Binder mutations at a strand and helix surface of magnesium-dependent phosphatase 1

A surface that mixes nonpolar side chains with charged and polar groups poses a chemical problem: a binder must cover the former while compensating the latter for any water it displaces. This site on magnesium-dependent phosphatase 1 from Verrucomicrobiaceae is such a surface, formed by a short strand and nearby helices and loops. All structures here are models, and every effect on binding is computed, not measured.

Target sequence: MPRSRTPRFRLVIFDLDLTLWECGSVWWCDSLTPPLRWDGARRIDAHGIEVRLFPPVPSLLKSLHLAGYRLGIASRTQAPDIARQLLRDFAIDSYFTDFEIYPGDKSRHFHALRKSSGIDFSEMIFFDDEARNVESVSRLGVTACLLDHGITPGILEAFLPLSPPSGRENESP

Starting minibinder sequence: MNVQIYNGNEVTYAVEDKDGKIIPLDPKEDKKYIDAIEKFKKEHPGSKAVNSLTLEDVKELAK

Initially, the binder's first strand pairs with the target's, Q4 and Y6 forming backbone hydrogen bonds to target L146 and A144. Each variant is compared with the working design, the best so far. Mutations always refer to the binder.

G8L+I22V+N51Q is favored by the calculation and becomes the working design. In the loop after the first strand, L8 keeps glycine's backbone pairing with target S138, gives up another hydrogen bond to that residue, and adds packing against target R139 and G141. Binder N7 gains a hydrogen bond to the target G141 backbone. V22 covers target G154 and A158 as isoleucine did, while Q51 trades a hydrogen bond to target D148 for marginal contact. The added nonpolar packing may help, but no mutation is isolated.

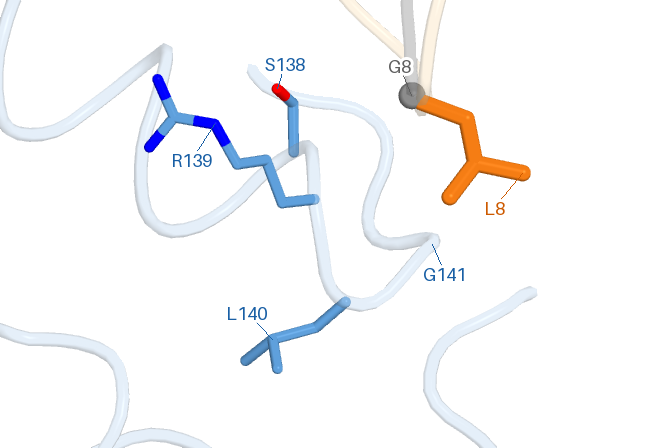
G8L beside target S138, R139, L140 and G141, with the old side chain in gray, the new one in orange and target residues in blue. The close-ups each come from a single predicted structure, whose polar contacts are dashed; the text counts only contacts that most of the models share.

Y33F comes out ahead in the prediction and is carried forward. Neither ring, in the binder's first helix, makes steady target contact, so removing the hydroxyl presumably acts indirectly. Binder V3 gains packing on target L147, V22 reaches target I155, and K48 forms a salt bridge with target D129, while binder P24 leaves target A158 and F159.

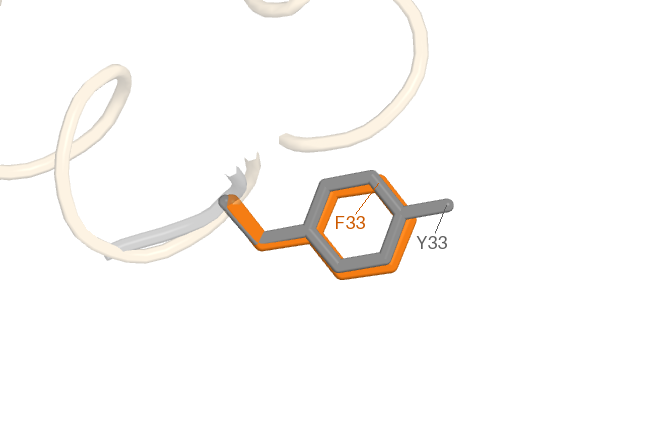
Y33F, with the old binder laid onto the new pose and no target residue near enough to draw.

With I5Y+E10P+D26N, predicted affinity falls sharply, and the complex cannot be modeled reliably. Of the replaced residues, only I5 has steady contacts, against target C145 and F159. Tyrosine may be too large there, although proline could also disrupt the binder's second strand.

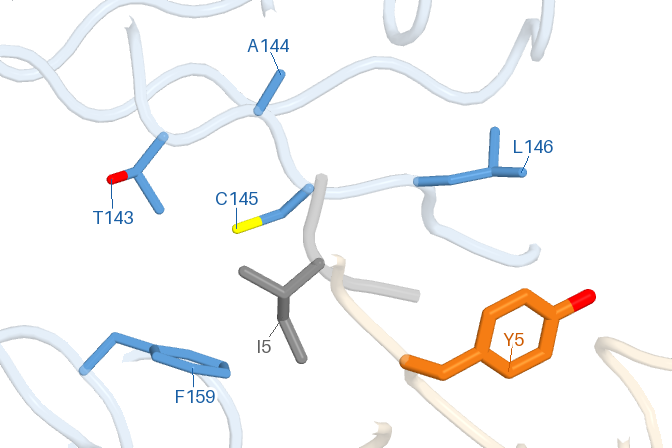
I5Y near target C145 and F159, with the variant laid onto the earlier design's pose.

Y6L+E29Q is strongly disfavored by the calculation and yields no dependable binding geometry. Binder Y6 lies across target V134, E135 and L146, whereas loop residue E29 makes no lasting contact. Leucine may lack the reach and flat face needed to replace the ring.

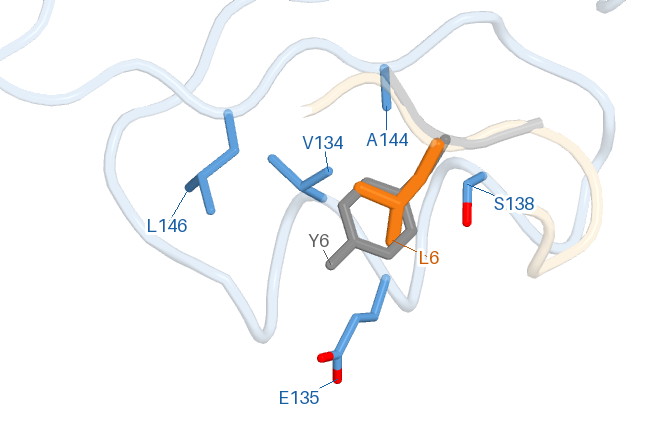
Y6L among target V134, E135, S138, A144 and L146.

E10D+G20D+D26L comes out far behind in the prediction, with the binder's placement uncertain. Binder E10 and D26 have no steady partners, and G20 only grazes target G154. Replacing glycine could strain the third strand, but the contacts establish no cause.

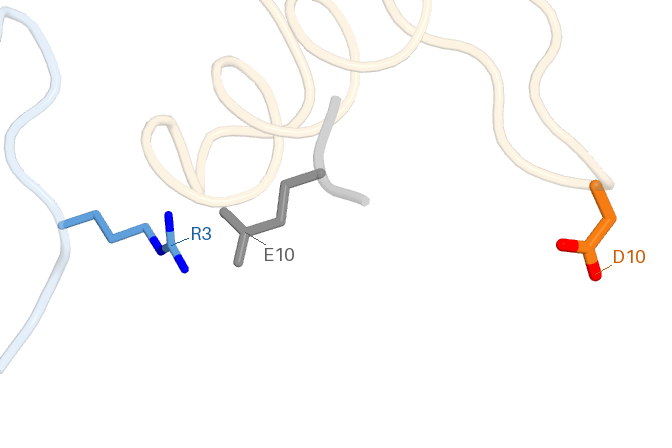
E10D near target R3, with the variant laid onto the earlier design's pose.

D26E is computed to be unfavorable. This loop position keeps its charge and makes no steady target contact with either side chain, so the interface does not explain the cost of the extra methylene.

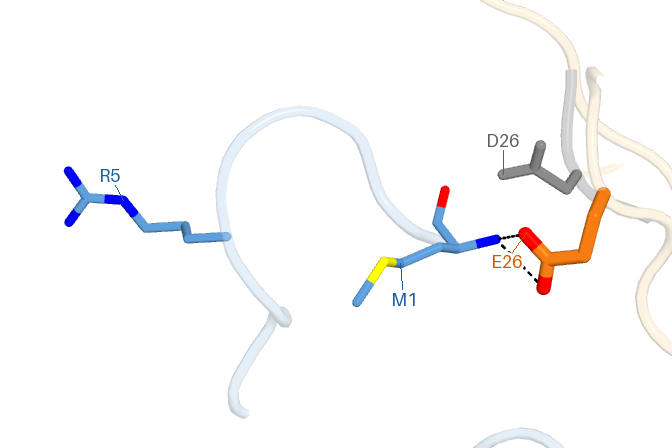
D26E with target M1 and R5.

Predicted affinity falls steeply with E10W. Neither residue engages the target consistently, yet the binder loses the contacts of V3, V22 and K48 with target L147, I155 and D129, respectively, while P24 returns to target F159. This largely reverses the changes seen with Y33F, suggesting an indirect effect on how the binder sits.

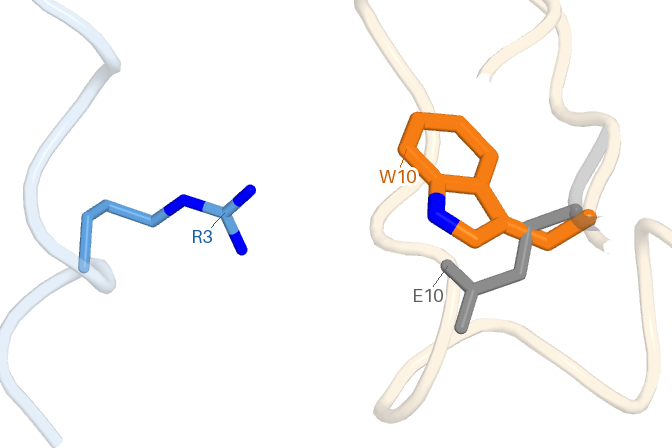
E10W with target R3.

V3A+V22A+D26N is computed to be highly unfavorable, and no credible pose emerges. Binder V3 had packed against target L147, I155 and F159, and V22 against target G154, I155 and A158. Two alanines would probably leave this nonpolar patch poorly covered, although the loop mutation may contribute.

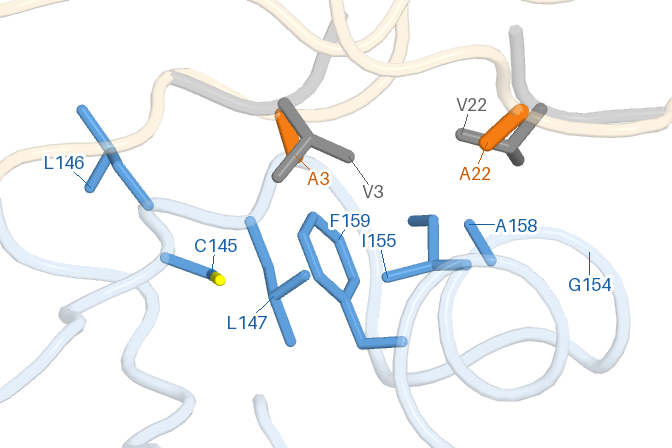
V3A and V22A facing target L147, G154, I155, A158 and F159.

The calculation strongly disfavors I5Y+E10R+A14R, leaving the pose unresolved. Tyrosine again replaces the isoleucine that meets target C145 and F159. Binder A14 only brushes target F159, and arginine there could bring bulk and charge to a nonpolar surface. Either could explain the result, while position 10 has no steady contact to lose.

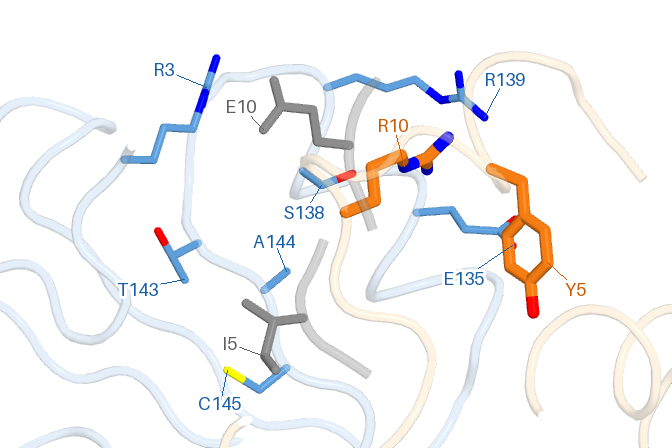
E10R and I5Y with target R3, T143, A144 and C145, the variant laid onto the earlier design's pose.

M1R+V22L+D26V falls far behind in the prediction and gives no trustworthy complex. Binder M1 had rested on target D148 and I155. Arginine might complement the aspartate but suit the isoleucine poorly, and leucine at 22 changes the shape presented to the target helix. Their effects cannot be separated from that of D26V.

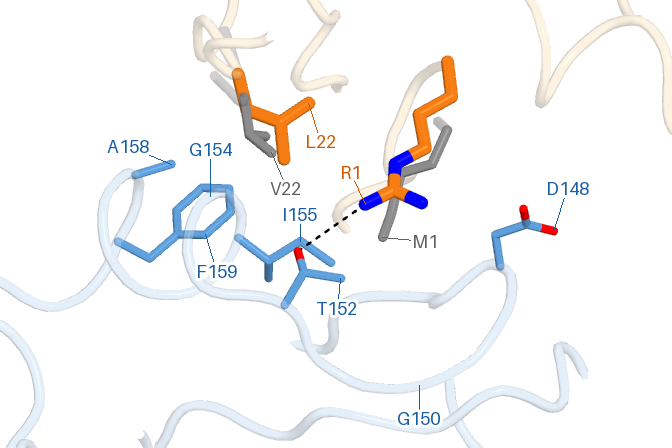
V22L and M1R near target D148, G154, I155 and A158.

E10W+S52H also lowers predicted affinity greatly. Binder S52, in the second helix, has a faint contact with target D148 that histidine does not retain. The other contact changes match those of E10W alone, so the tryptophan is probably sufficient to explain the loss.

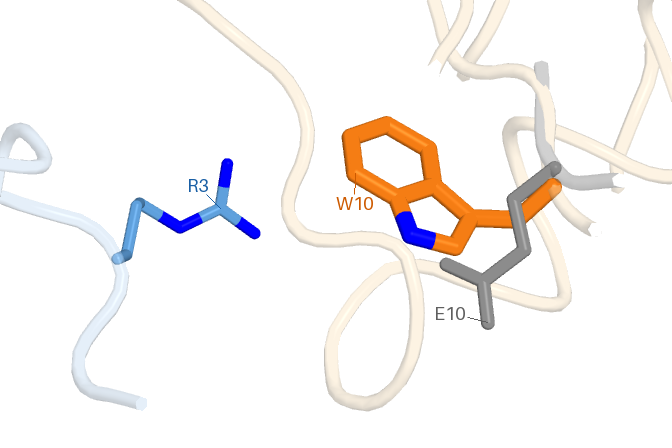
E10W, from the variant also carrying S52H, with target R3.

Predicted affinity rises with N2L+K28E, and both mutations enter the working design. L2 skims target L146, whereas asparagine also skimmed target D148, and loop position 28 remains without steady contact. Binder S52 gains a hydrogen bond to target D148 as V3 loses target L147. These small shifts do not clearly explain the gain.

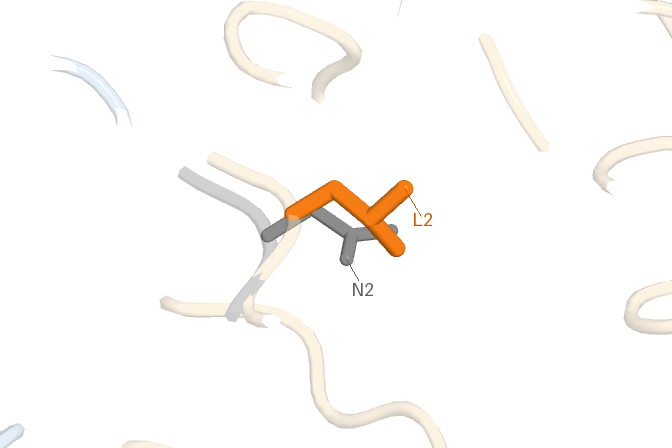
N2L, with no target residue near enough to draw.

M1P+K48W+A49G leaves predicted affinity about unchanged and is not retained. Proline weakens the contact with target D148, tryptophan removes the salt bridge to target D129, and position 49 has no steady partner. Binder Q51 loses its hydrogen bond to the target D129 backbone and its packing on target L147, and S52 releases target D148, while V3 gains target C145. These polar contacts therefore seem at least partly dispensable.

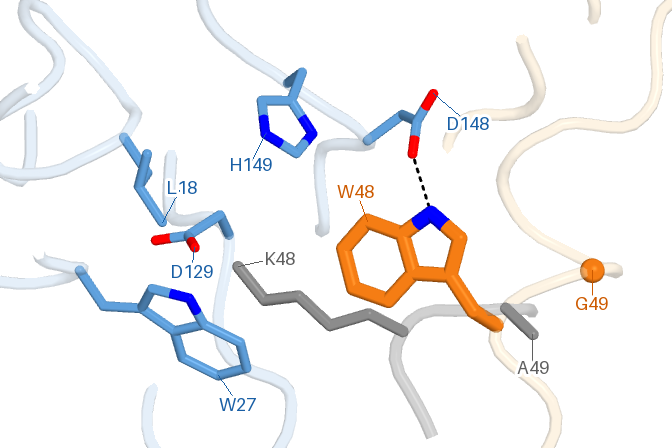
K48W and A49G near target W27, D129, D148 and H149.

E16D+S52P is heavily disfavored by the calculation, with no reliable placement. Binder E16 and S52 had formed hydrogen bonds to target T152 and D148, respectively. The shorter aspartate may not reach its partner, and proline, lacking a backbone NH, may distort the second helix.

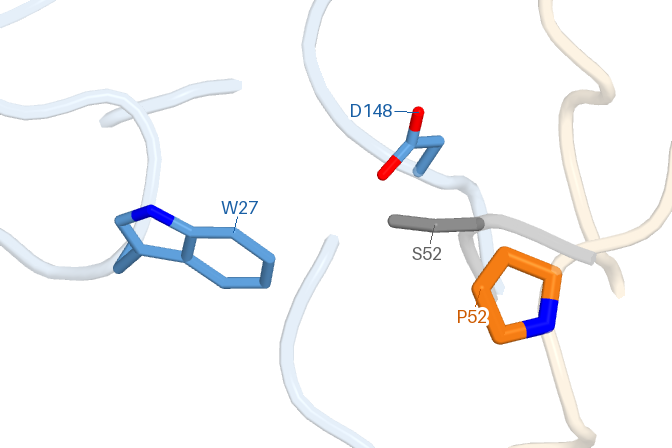
S52P near target W27 and D148, with the variant laid onto the earlier design's pose.

For N7Q+E16K+Q51G, predicted affinity drops markedly and the pose is undetermined. All three replaced residues form hydrogen bonds: N7 to target T143, E16 to target T152, and Q51 to the backbone of target D129 and L147. Q51 also packs along target L146 through D148, which glycine could hardly reproduce. The combined disruption is a plausible cause.

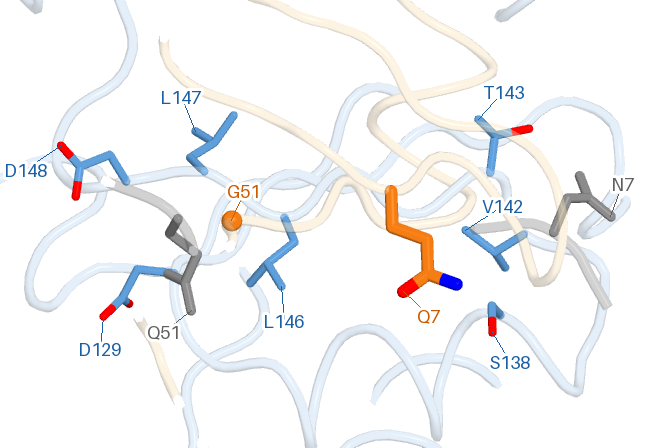
Q51G and N7Q near target D129, T143, L146, L147 and D148, with the variant laid onto the earlier design's pose.

L8G+V22F+S52A comes out behind in the prediction. Glycine restores the extra hydrogen bond to target S138 but gives up packing on target R139 and G141. F22 keeps target G154 and I155 but loses A158, and A52 cannot hydrogen bond to target D148. Binder Y6 and Q51 also lose packing on target L146. Reduced surface coverage may be responsible.

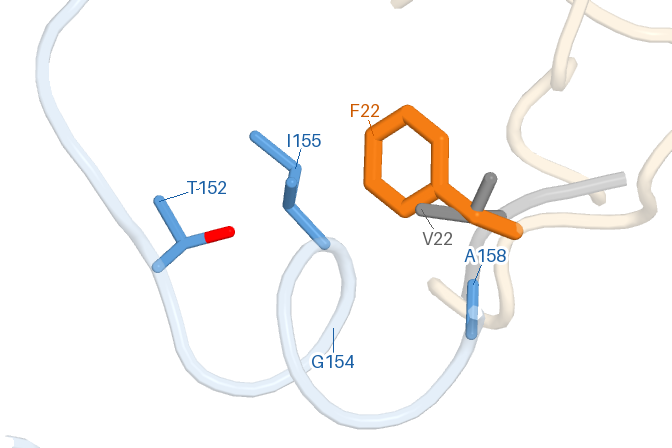
V22F beside target T152, G154, I155 and A158.

E10R+K32E+S52A is computed to be favorable and becomes the working design. Positions 10 and 32 reverse charge without acquiring steady target contacts. A52 only grazes target D148, so serine's hydrogen bond appears unnecessary. Binder M1 and V3 both gain packing on target L147, which may account for the improvement, though no single mutation can be credited.

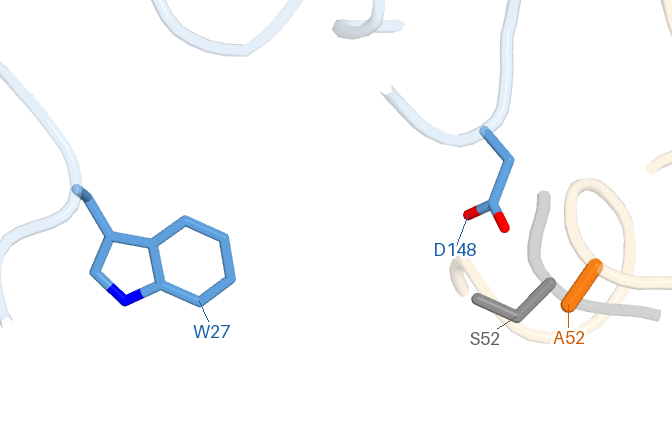
S52A with target W27 and D148.

I5N+Y6L is strongly disfavored by the calculation, and the binder shifts. N5 leaves target C145 and F159 for G141 and V142, forming a hydrogen bond to the G141 backbone. L6 pairs with target S138 instead of A144 and packs on S138 and R139, while binder L2 pairs with target L146. The strand appears to slip by two residues, suggesting that I5 and Y6 together help set its register.

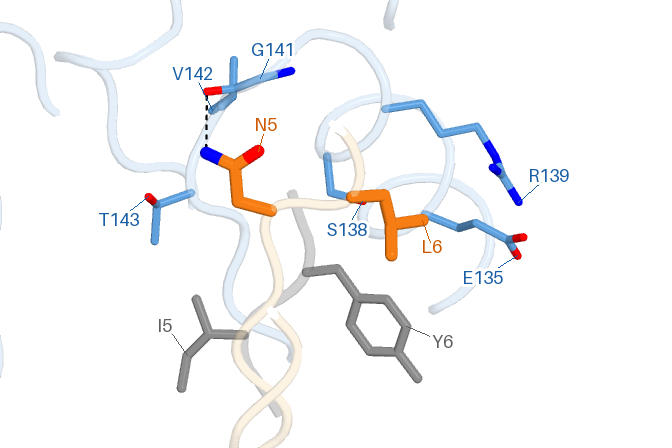
Y6L and I5N near target E135, S138, R139, G141 and V142, with the old binder laid onto the new pose.

The best design combines N2L+G8L+E10R+I22V+K28E+K32E+Y33F+N51Q+S52A. It comes out far ahead of the start in the prediction, with a confidently modeled interface.

Best design sequence: MLVQIYNLNRVTYAVEDKDGKVIPLDPEEDKEFIDAIEKFKKEHPGSKAVQALTLEDVKELAK

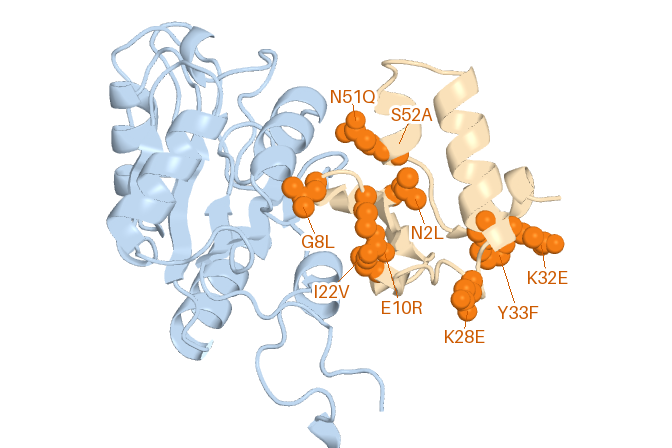
The whole final complex, with the target in pale blue, the binder in pale orange and side chains that differ from the start as orange spheres.

For this target, the predictions favor a binder strand paired through positions 4 and 6 with target L146 and A144. They favor branched nonpolar side chains at 3, 5 and 22 over the patch formed by target C145, L147, I155, A158 and F159, tyrosine at 6 across target V134, E135 and L146, and leucine at 8 against target R139 and G141. Amides at 7 and 51 supply hydrogen bonds at either end of the target strand, while the salt bridge from binder K48 seems less essential. Most of these preferences are inferred from combined mutations. Single mutations support phenylalanine over tyrosine at 33 and argue against tryptophan at 10 and glutamate at 26, although none makes steady target contact. The predictions also discourage tyrosine or asparagine at 5, leucine at 6, alanine at both 3 and 22, and proline within the second strand or helix.